# Designing a minibinder against an RNA polymerase sigma subunit

How do you grip a surface that offers so little to hold? This site on an RNA polymerase sigma subunit from Pseudomonadota includes a helical stretch rich in alanine and glycine, with acidic side chains along it. Nearby lie exposed phenylalanines, leucines and lysines. A binder has to cover the nonpolar parts without stranding the charges between them. All structures and outcomes here are model predictions, so experiments might show different binding effects.

Target sequence: MEVAVKTGTEAGRLLERIACGESGALEQFYEAFHGRVYAFVLRRLNNPADAAEILNEVMLEVWRSAARFEGRSQPLTWVLGIAHHKVLDRLRRAHTANHEEITPDIAPADEVSAVEALAGAEDAELVRRCLDKLTDSHRLVVHLAFFNDLSYHEIAEIVNCPLGTVKTRMFYAKQVLKRCLAGQRPASL

Starting binder: MLLSKKELRKLRRRYRRARKGFQKYLEELIESGEDEDGSEAVDKIIRLAVAIRAIGAILNAQARLAQ

Predicted complex (target, then binder):
């Protein structure tokens, strides 16, 4: 759950104010979007330090490019498009380093000790493991649809592919997810 | 920013409900046959996992801020 600034019209006004050089508007934009941008990047790179770095790069790009936002897409779609490109650039550089994709992204130090939170983390981890079985392109469309609540049309715009390709990727992604999830056991208390 | 005790109770209730739904649909998917279209169950499971992770992160951050 993000801070109180709603996406859509309010975020569009923040981008206009950012384009006018208002640093306070950038702070409000950060508060509204940093969690979603961070989660998007972390999901793709599975590296908290890289995700934090790209989040900062995204916000700097928002500052520099807000005047170029034409209002043809939702502000969330636009900022995730920026994040997507930076993730791809990072993955290309990391490709020659033969990166491992899977690391636990949560260490249970000094945090929740409640049994409920542990069981919920295990439930979410089950889905994450199944998402990791997808190709990068299939996982991206699933993430954008479910974690960012984007329509298939908006997804096609972000990933720069035809709407039919998004639908096909989603169809095959769900087949893989069905098989993986059906083979998993739920967390128990 | 600290949430009130009332707001925290609401978030914890939503968390428990999301987890209960997750387990329900996961069990339904596991018990379904190969011939059944599991697309709706998969959708619900993923959306509930997103909710569980998001609410869990908020509750964890609130616990750290209360220190």
């Amino acid at each position: 759950m993000e801070v109180a600034v709603k996406t859509g019209t309010e975020a569009g006004r923040l981008l206009e104010r950012i384009a006018c050089g208002e640093s306070g508007a950038l702070e409000q934009f950060y508060e509204a979007f940093h969690g979603r941008v961070y989660a998007f990047v972390l999901r793709r790179l599975n590296n908290p330090a890289d995700a934090a770095e790209i989040l900062n790069e995204v916000m700097l790009e928002v500052w520099r490019s807000a005047a170029r936002f034409e209002g043809r897409s939702q502000p969330l779609t636009w900022v995730l498009g920026i994040a997507h490109h930076k993730v791809l650039d990072r993955l290309r550089r990391a490709h020659t380093a033969n990166h491992e994709e899977i690391t636990p992204d949560i260490a249970p130090a000094d945090e929740v000790s409640a049994v409920e939170a542990l069981a919920g983390a295990e439930d979410a981890e089950l889905v994450r493991r199944c998402l990791d079985k997808l190709t990068d392109s299939h996982r991206l469309v699933v993430h954008l649809a479910f974690f960012n609540d984007l329509s298939y049309h908006e997804i096609a715009e972000i990933v720069n592919c035809p709407l039919g390709t998004v639908k096909t990727r989603m169809f095959y992604a769900k087949q893989v997810l069905k098989r993986c999830l059906a083979g998993q056991r739920p967390a128990s208390l | 920013m600290l949430l009130s005790k009332k707001e925290l109770r609401k978030l914890r209730r939503r968390y428990r409900r999301a987890r209960k739904g997750f387990q329900k649909y996961l069990e339904e998917l596991i018990e379904s046959g190969e011939d059944e279209d599991g697309s709706e169950a998969v959708d619900k499971i993923i959306r509930l996992a997103v909710a569980i992770r998001a609410i869990g992160a908020i509750l964890n951050a609130q616990a750290r801020l209360a220190q």

The 67-residue binder meets the target with two helices, the first running through Tyr15 and Phe22 and the second through Ile46 and Val50, plus the loop between them. Every mutation is on the binder, and each variant is compared with the parent, meaning the best design so far.

## Variant 1: positions 22, 23 and 30

Mutations: phenylalanine 22 to aspartate, glutamine 23 to valine and isoleucine 30 to histidine; predicted classification: strongly affinity-reducing. In the parent, Phe22 lies against target Asp123 and Val127, Gln23 hydrogen-bonds to that aspartate, and Ile30 touches target Ala182 and Pro186. The variant has no reliable placement. Putting one carboxylate beside another while removing a hydrogen bond could explain this, though the three effects can't be separated.

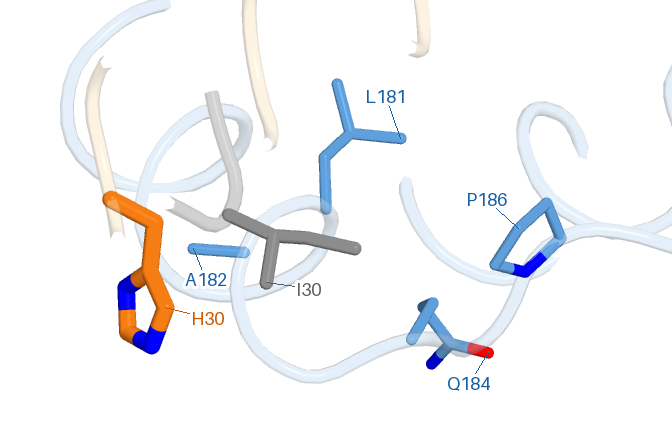
Isoleucine 30 to histidine, overlaid on the parent's pose near target Leu181, Ala182 and Pro186, with the old side chain gray, the new one orange and target residues blue. Here and below, any dashes link polar atoms that lie close in one sampled model; only those that persist from model to model count as bonds in the text.

## Variant 2: positions 30, 38 and 67

Isoleucine 30 to tryptophan, glycine 38 to glutamine and glutamine 67 to asparagine on the binder: predicted binding is down against the parent. Trp30 keeps target Ala182 and Pro186, reaches Gln184 and Arg185, and hydrogen-bonds to the Leu181 backbone. Gln38 meets target Lys178 more fully than glycine does, while Asn67 loses a faint touch on target Asp110. The binder moves, and the added contacts don't explain the decline.

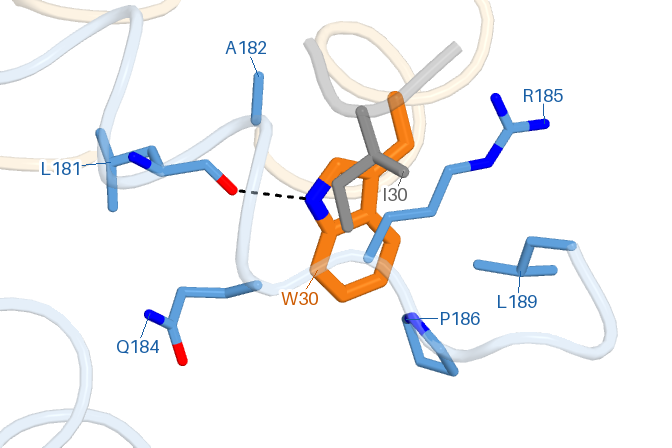
Isoleucine 30 to tryptophan, with target Leu181, Ala182, Gln184, Arg185 and Pro186.

## Variant 3: positions 23 and 60

The mutant with glutamine 23 to valine and asparagine 60 to arginine should, by prediction, bind less avidly than the parent. Val23 cannot hydrogen-bond to target Asp123 and meets target Pro186 as the binder repositions. Arg60 reaches target Ala109, where asparagine has no lasting contact, but finds no salt bridge. Those nonpolar touches may be poor compensation for the lost bond.

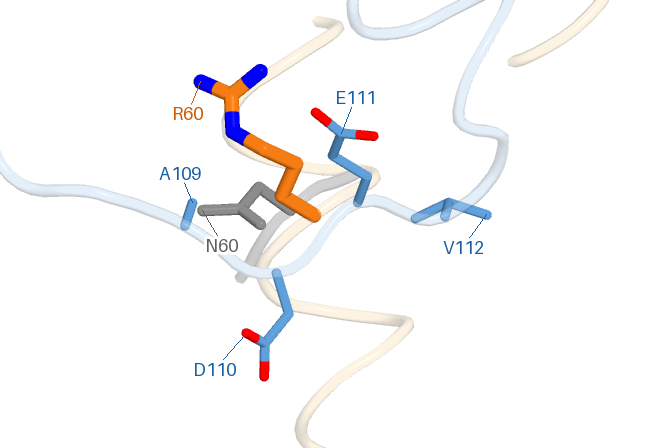
Asparagine 60 to arginine, beside target Ala109, Asp110, Glu111 and Val112.

## Variant 4: positions 15, 34 and 60

So here's the deal with tyrosine 15 to arginine, glutamate 34 to arginine and asparagine 60 to histidine: the variant is predicted to bind worse. Tyr15's hydrogen bond to the target Ala117 backbone goes, and Arg15 offers no replacement. Arg34, like the glutamate, only grazes the target around Lys178, and position 60 stays unengaged. The shifted binder also loses Arg16's salt bridge to target Glu116, so a weaker hold by the first helix is a plausible cause.

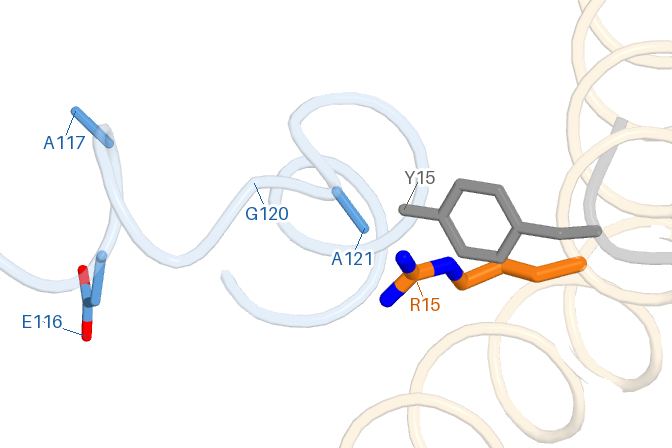
Tyrosine 15 to arginine, near target Glu116, Ala117, Gly120 and Ala121.

## Variant 5: positions 33 and 46

Predicted affinity for the variant with glycine 33 to glutamine and isoleucine 46 to glutamate goes down sharply. No convincing complex emerges. The parent's Ile46 rests against target Phe146, a nonpolar setting where a carboxylate would give up water for little return. Gly33 only skims target Lys178, but replacing a glycine could also strain the loop.

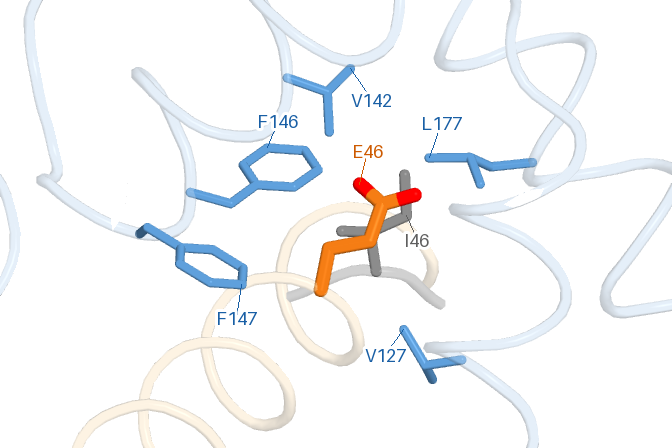
Isoleucine 46 to glutamate, among target Val127, Val142, Phe146, Phe147 and Leu177.

## Variant 6: positions 14 and 16

Mutations: arginine 14 to tyrosine and arginine 16 to threonine; predicted classification: strongly affinity-reducing. The variant cannot be placed with confidence. Arg14 has no regular partner in the parent, whereas Arg16 leans on target Glu116 and forms a salt bridge with it. Short, neutral threonine cannot make that bridge, which makes it the likelier cause.

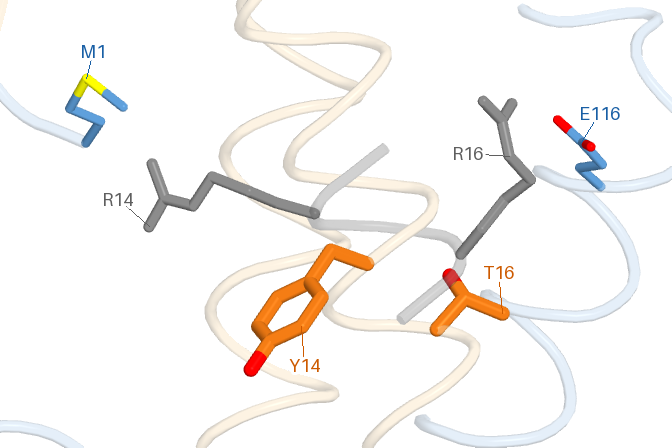
Arginine 16 to threonine and arginine 14 to tyrosine, overlaid on the parent's pose with target Met1 and Glu116.

## Variant 7: positions 8 and 56

Leucine 8 to arginine and glycine 56 to leucine on the binder: predicted binding is up against the parent. Position 8 makes no consistent contact before or after. Leu56, however, reaches target Ala117 and Ala121, which glycine leaves untouched. Small target residues leave room for a larger partner, and leucine also favors a helix more than glycine does. That suggests Leu56 helps, although it is never tested alone.

Both mutations carry forward. In the new parent's adjusted pose, Arg12 pairs with target Glu111 and Tyr15 lies across target Val112, Glu116 and Gly120.

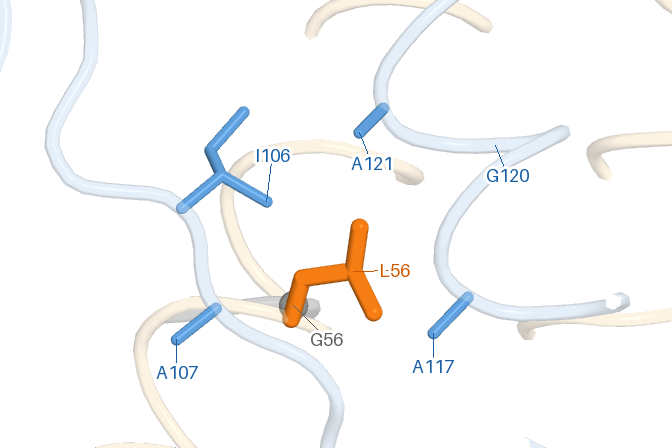
Glycine 56 to leucine, with the old binder overlaid on the new pose near target Ala117, Gly120 and Ala121.

## Variant 8: positions 30 and 52

The mutant with isoleucine 30 to valine and isoleucine 52 to aspartate is expected to bind less avidly than the parent. Val30 still touches target Ala182. Position 52 exchanges a nonpolar contact with target Gly120 for a negative charge near target Asp123, and repulsion is a reasonable suspect. As the binder moves, Arg12 loses target Glu111, and Glu7 approaches another like charge, target Glu53.

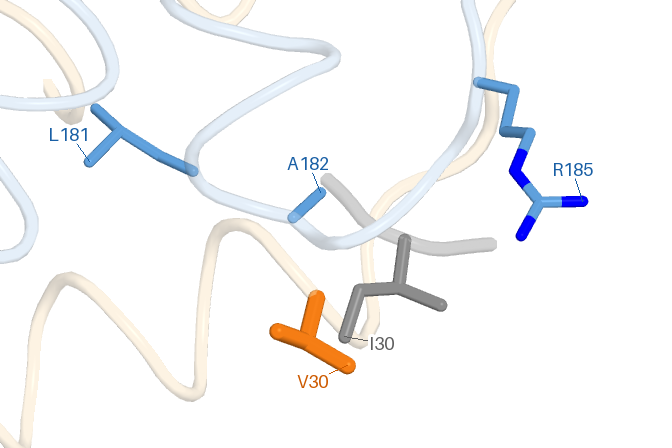
Isoleucine 30 to valine, beside target Leu181, Ala182 and Arg185.

## Variant 9: positions 15, 50 and 60

Here's the deal with tyrosine 15 to histidine, valine 50 to alanine and asparagine 60 to glutamine: predicted binding is about the same. His15 retains target Glu116 but loses tyrosine's wider coverage and backbone hydrogen bonds. Ala50 still reaches target Phe147, and position 60 swaps target Ala107 for Ile106. In the altered pose, Leu26 gains target Pro186 and Leu56 gains target Gly120, perhaps offsetting the losses. The parent stays.

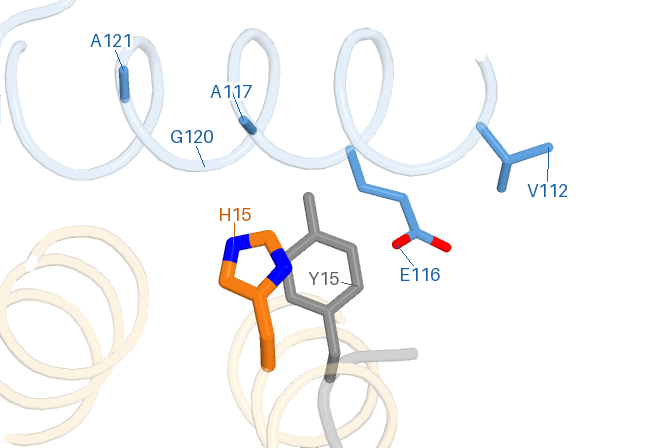
Tyrosine 15 to histidine, with target Val112, Glu116, Ala117 and Gly120.

## Variant 10: positions 19, 30 and 59

Predicted affinity for the variant with arginine 19 to lysine, isoleucine 30 to aspartate and leucine 59 to valine stays about the same. Lys19 does arginine's job, crossing target Ala119 and Gly120 to pair with Asp123. Asp30 only brushes target Ala182, and position 59 moves from target Ala109 to Val112. The binder resettles, with Arg12 switching from target Glu111 to Glu116 and Gln23 losing its hydrogen bond. Apparently neither that bond nor Ile30 is indispensable. The parent is kept.

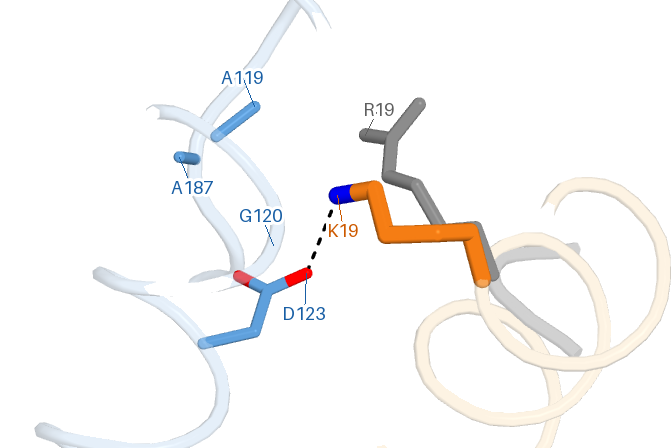
Arginine 19 to lysine, with the old binder overlaid on the new pose near target Ala119, Gly120 and Asp123.

## Variant 11: positions 22 and 34

Mutations: phenylalanine 22 to isoleucine and glutamate 34 to aspartate; predicted classification: affinity-reducing. Asp34 preserves the backbone hydrogen bond to target Lys178. Ile22 loses target Val127 and hardly reaches Asp123, suggesting that a shorter, branched side chain cannot span what the ring does. The accompanying movement costs Arg12 its bridge to target Glu111 and Gln23 its bond to target Asp123.

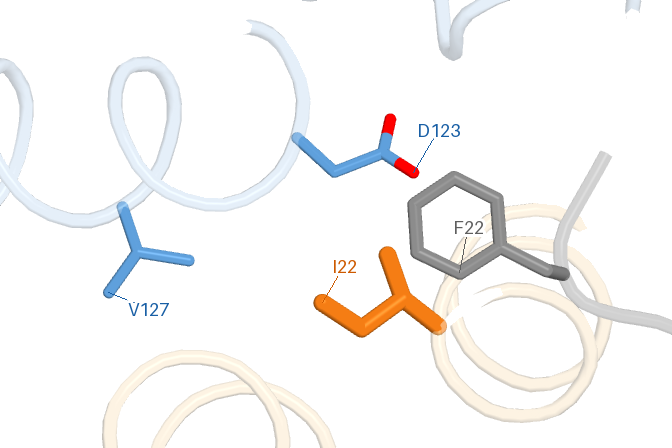
Phenylalanine 22 to isoleucine, opposite target Asp123 and Val127.

## Variant 12: positions 16, 19 and 46

Arginine 16 to leucine, arginine 19 to lysine and isoleucine 46 to lysine on the binder: predicted binding is far down against the parent. No dependable pose is found. Lys19 is tolerated in variant 10, so suspicion falls on the other two. Leu16 cannot form the salt bridge to target Glu116, and Lys46 puts a charge where isoleucine meets target Phe146.

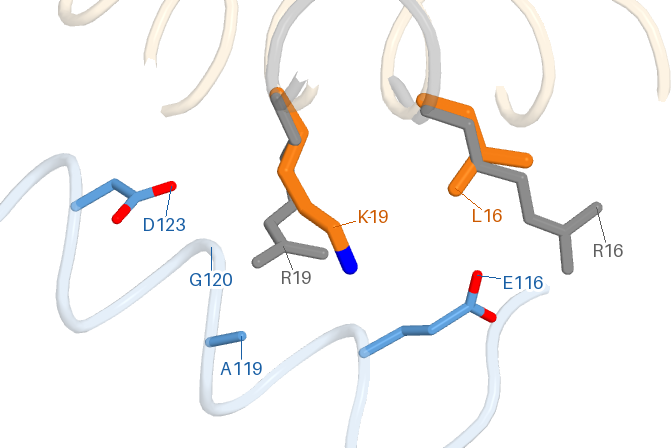
Arginine 19 to lysine and arginine 16 to leucine, overlaid on the parent's pose with target Glu116, Ala119, Gly120 and Asp123.

## Variant 13: positions 22 and 36

The mutant with phenylalanine 22 to isoleucine and glutamate 36 to glutamine should bind less avidly than the parent in the model. Gln36 keeps the backbone hydrogen bond to target Lys178. Ile22 touches target Asp123 but again misses Val127, and the displaced binder loses the same Arg12 and Gln23 interactions. Two declines with different companion mutations point toward the missing ring.

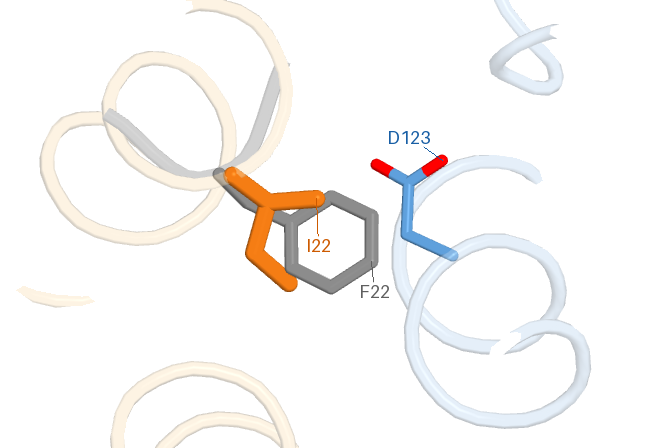
Phenylalanine 22 to isoleucine, with the old binder overlaid on the new pose beside target Asp123.

## Variant 14: positions 19, 43 and 45

Here's the deal with arginine 19 to valine, aspartate 43 to alanine and isoleucine 45 to tryptophan: the variant is predicted to bind far worse. Its position on the target is unresolved. The mutations remove two salt bridges, Arg19 to target Asp123 and Asp43 to target Lys174, along with Asp43's reach toward target Phe146. Tryptophan may also crowd the spot where Ile45 meets target Leu181. Any of these could contribute.

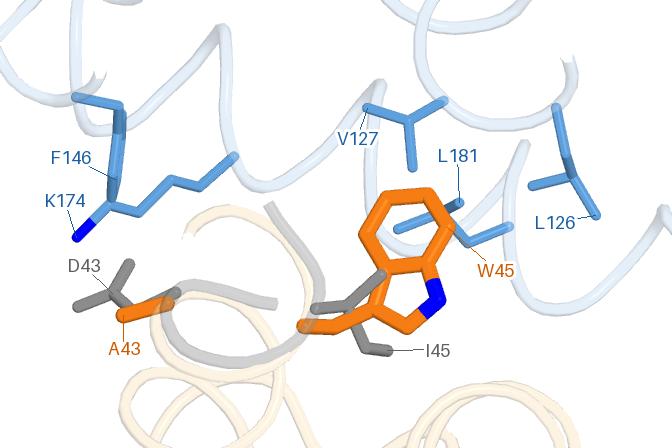
Isoleucine 45 to tryptophan and aspartate 43 to alanine, overlaid on the parent's pose near target Phe146, Lys174 and Leu181.

## Variant 15: positions 15, 29 and 58

Predicted affinity for the variant with tyrosine 15 to phenylalanine, leucine 29 to isoleucine and isoleucine 58 to tyrosine goes up. Phe15 covers target Val112, Glu116 and Gly120 without tyrosine's hydrogen bonds, so the ring seems to be the useful part. Ile29 adds target Ala182 to leucine's contacts with Lys178 and Leu181. Position 58 remains unengaged.

With the binder reseated, Arg12 moves its salt bridge from target Glu111 to Glu116, and Ser39 hydrogen-bonds to target Lys174. Gly33 gains a backbone bond to target Lys178 as Glu34 and Asp37 lose theirs. No single mutation can take the credit, and all three carry forward.

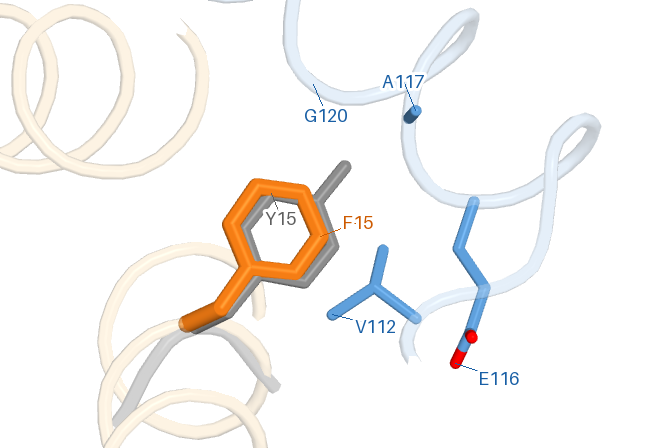
Tyrosine 15 to phenylalanine, with the old binder overlaid on the new pose near target Val112, Glu116 and Gly120.

## Variant 16: positions 34 and 50

Mutations: glutamate 34 to glycine and valine 50 to isoleucine; predicted classification: affinity-reducing. Ile50 adds target Phe146 to valine's contact with Phe147, and position 34 stays at the fringe of the interface. However, Ile29 and Gly33 lose their hold on target Lys178, and Arg12 loses its bridge to target Glu116. A floppier loop or crowding at position 50 might be responsible.

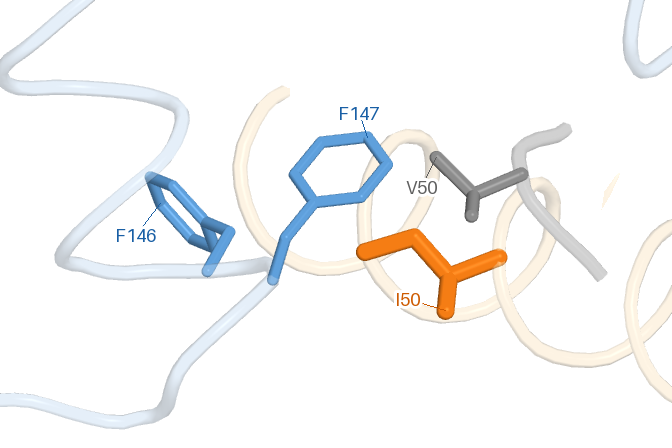
Valine 50 to isoleucine, against target Phe146 and Phe147.

## Variant 17: positions 5 and 27

Lysine 5 to arginine and glutamate 27 to glutamine on the binder: predicted binding is essentially flat against the parent. Neither position holds a persistent contact before or after, which fits the lack of effect. Neither mutation is kept.

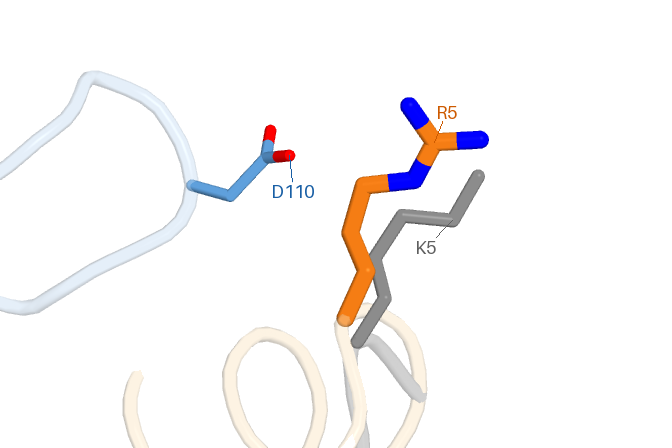
Lysine 5 to arginine, with the old binder overlaid on the new pose near target Asp110.

## The best design and what this target wants

The best design is variant 15, which carries Arg8, Phe15, Ile29, Leu56 and Tyr58. It is predicted to bind far better than the start, with a confidently modelled interface.

Final binder: MLLSKKERRKLRRRFRRARKGFQKYLEEIIESGEDEDGSEAVDKIIRLAVAIRAILAYLNAQARLAQ

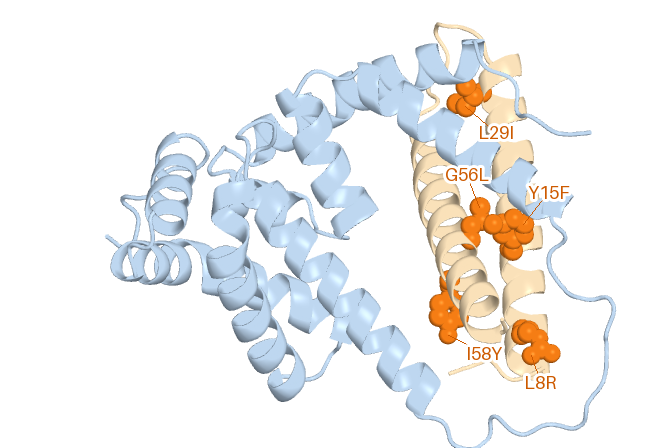
The final complex, with the target pale blue, the binder pale orange and side chains that differ from the start as orange spheres.

The predictions favor positive charge along the binder's first helix. In the final model, Arg8 pairs with target Glu111, Arg9 with Asp110, Arg12 and Arg16 with Glu116, and Arg19 with Asp123. Lysine appears acceptable at 19. Farther along, the charges reverse: binder Asp43 pairs with target Lys174, while the loop's backbone hydrogen-bonds to target Lys178.

Between the charges, the models favor nonpolar cover. That means phenylalanine at binder position 15 over target Val112 and Gly120, another at 22 reaching target Val127, and leucine at 56 against the target's alanines and glycine. Binder Leu26, Ile29 and Ile45 gather around target Leu181, while Ile46 and Val50 meet target Phe146 and Phe147.

Since every variant combines mutations, the warnings are inferences. The predictions argue against either charge at binder position 46, acids at 22 or 52 near target Asp123, and neutral replacements at 16 or 19. Extra bulk seems most useful where it fills an open space, as at 56. The variants with larger residues at 30 and 50 add contacts there and still fall in predicted affinity.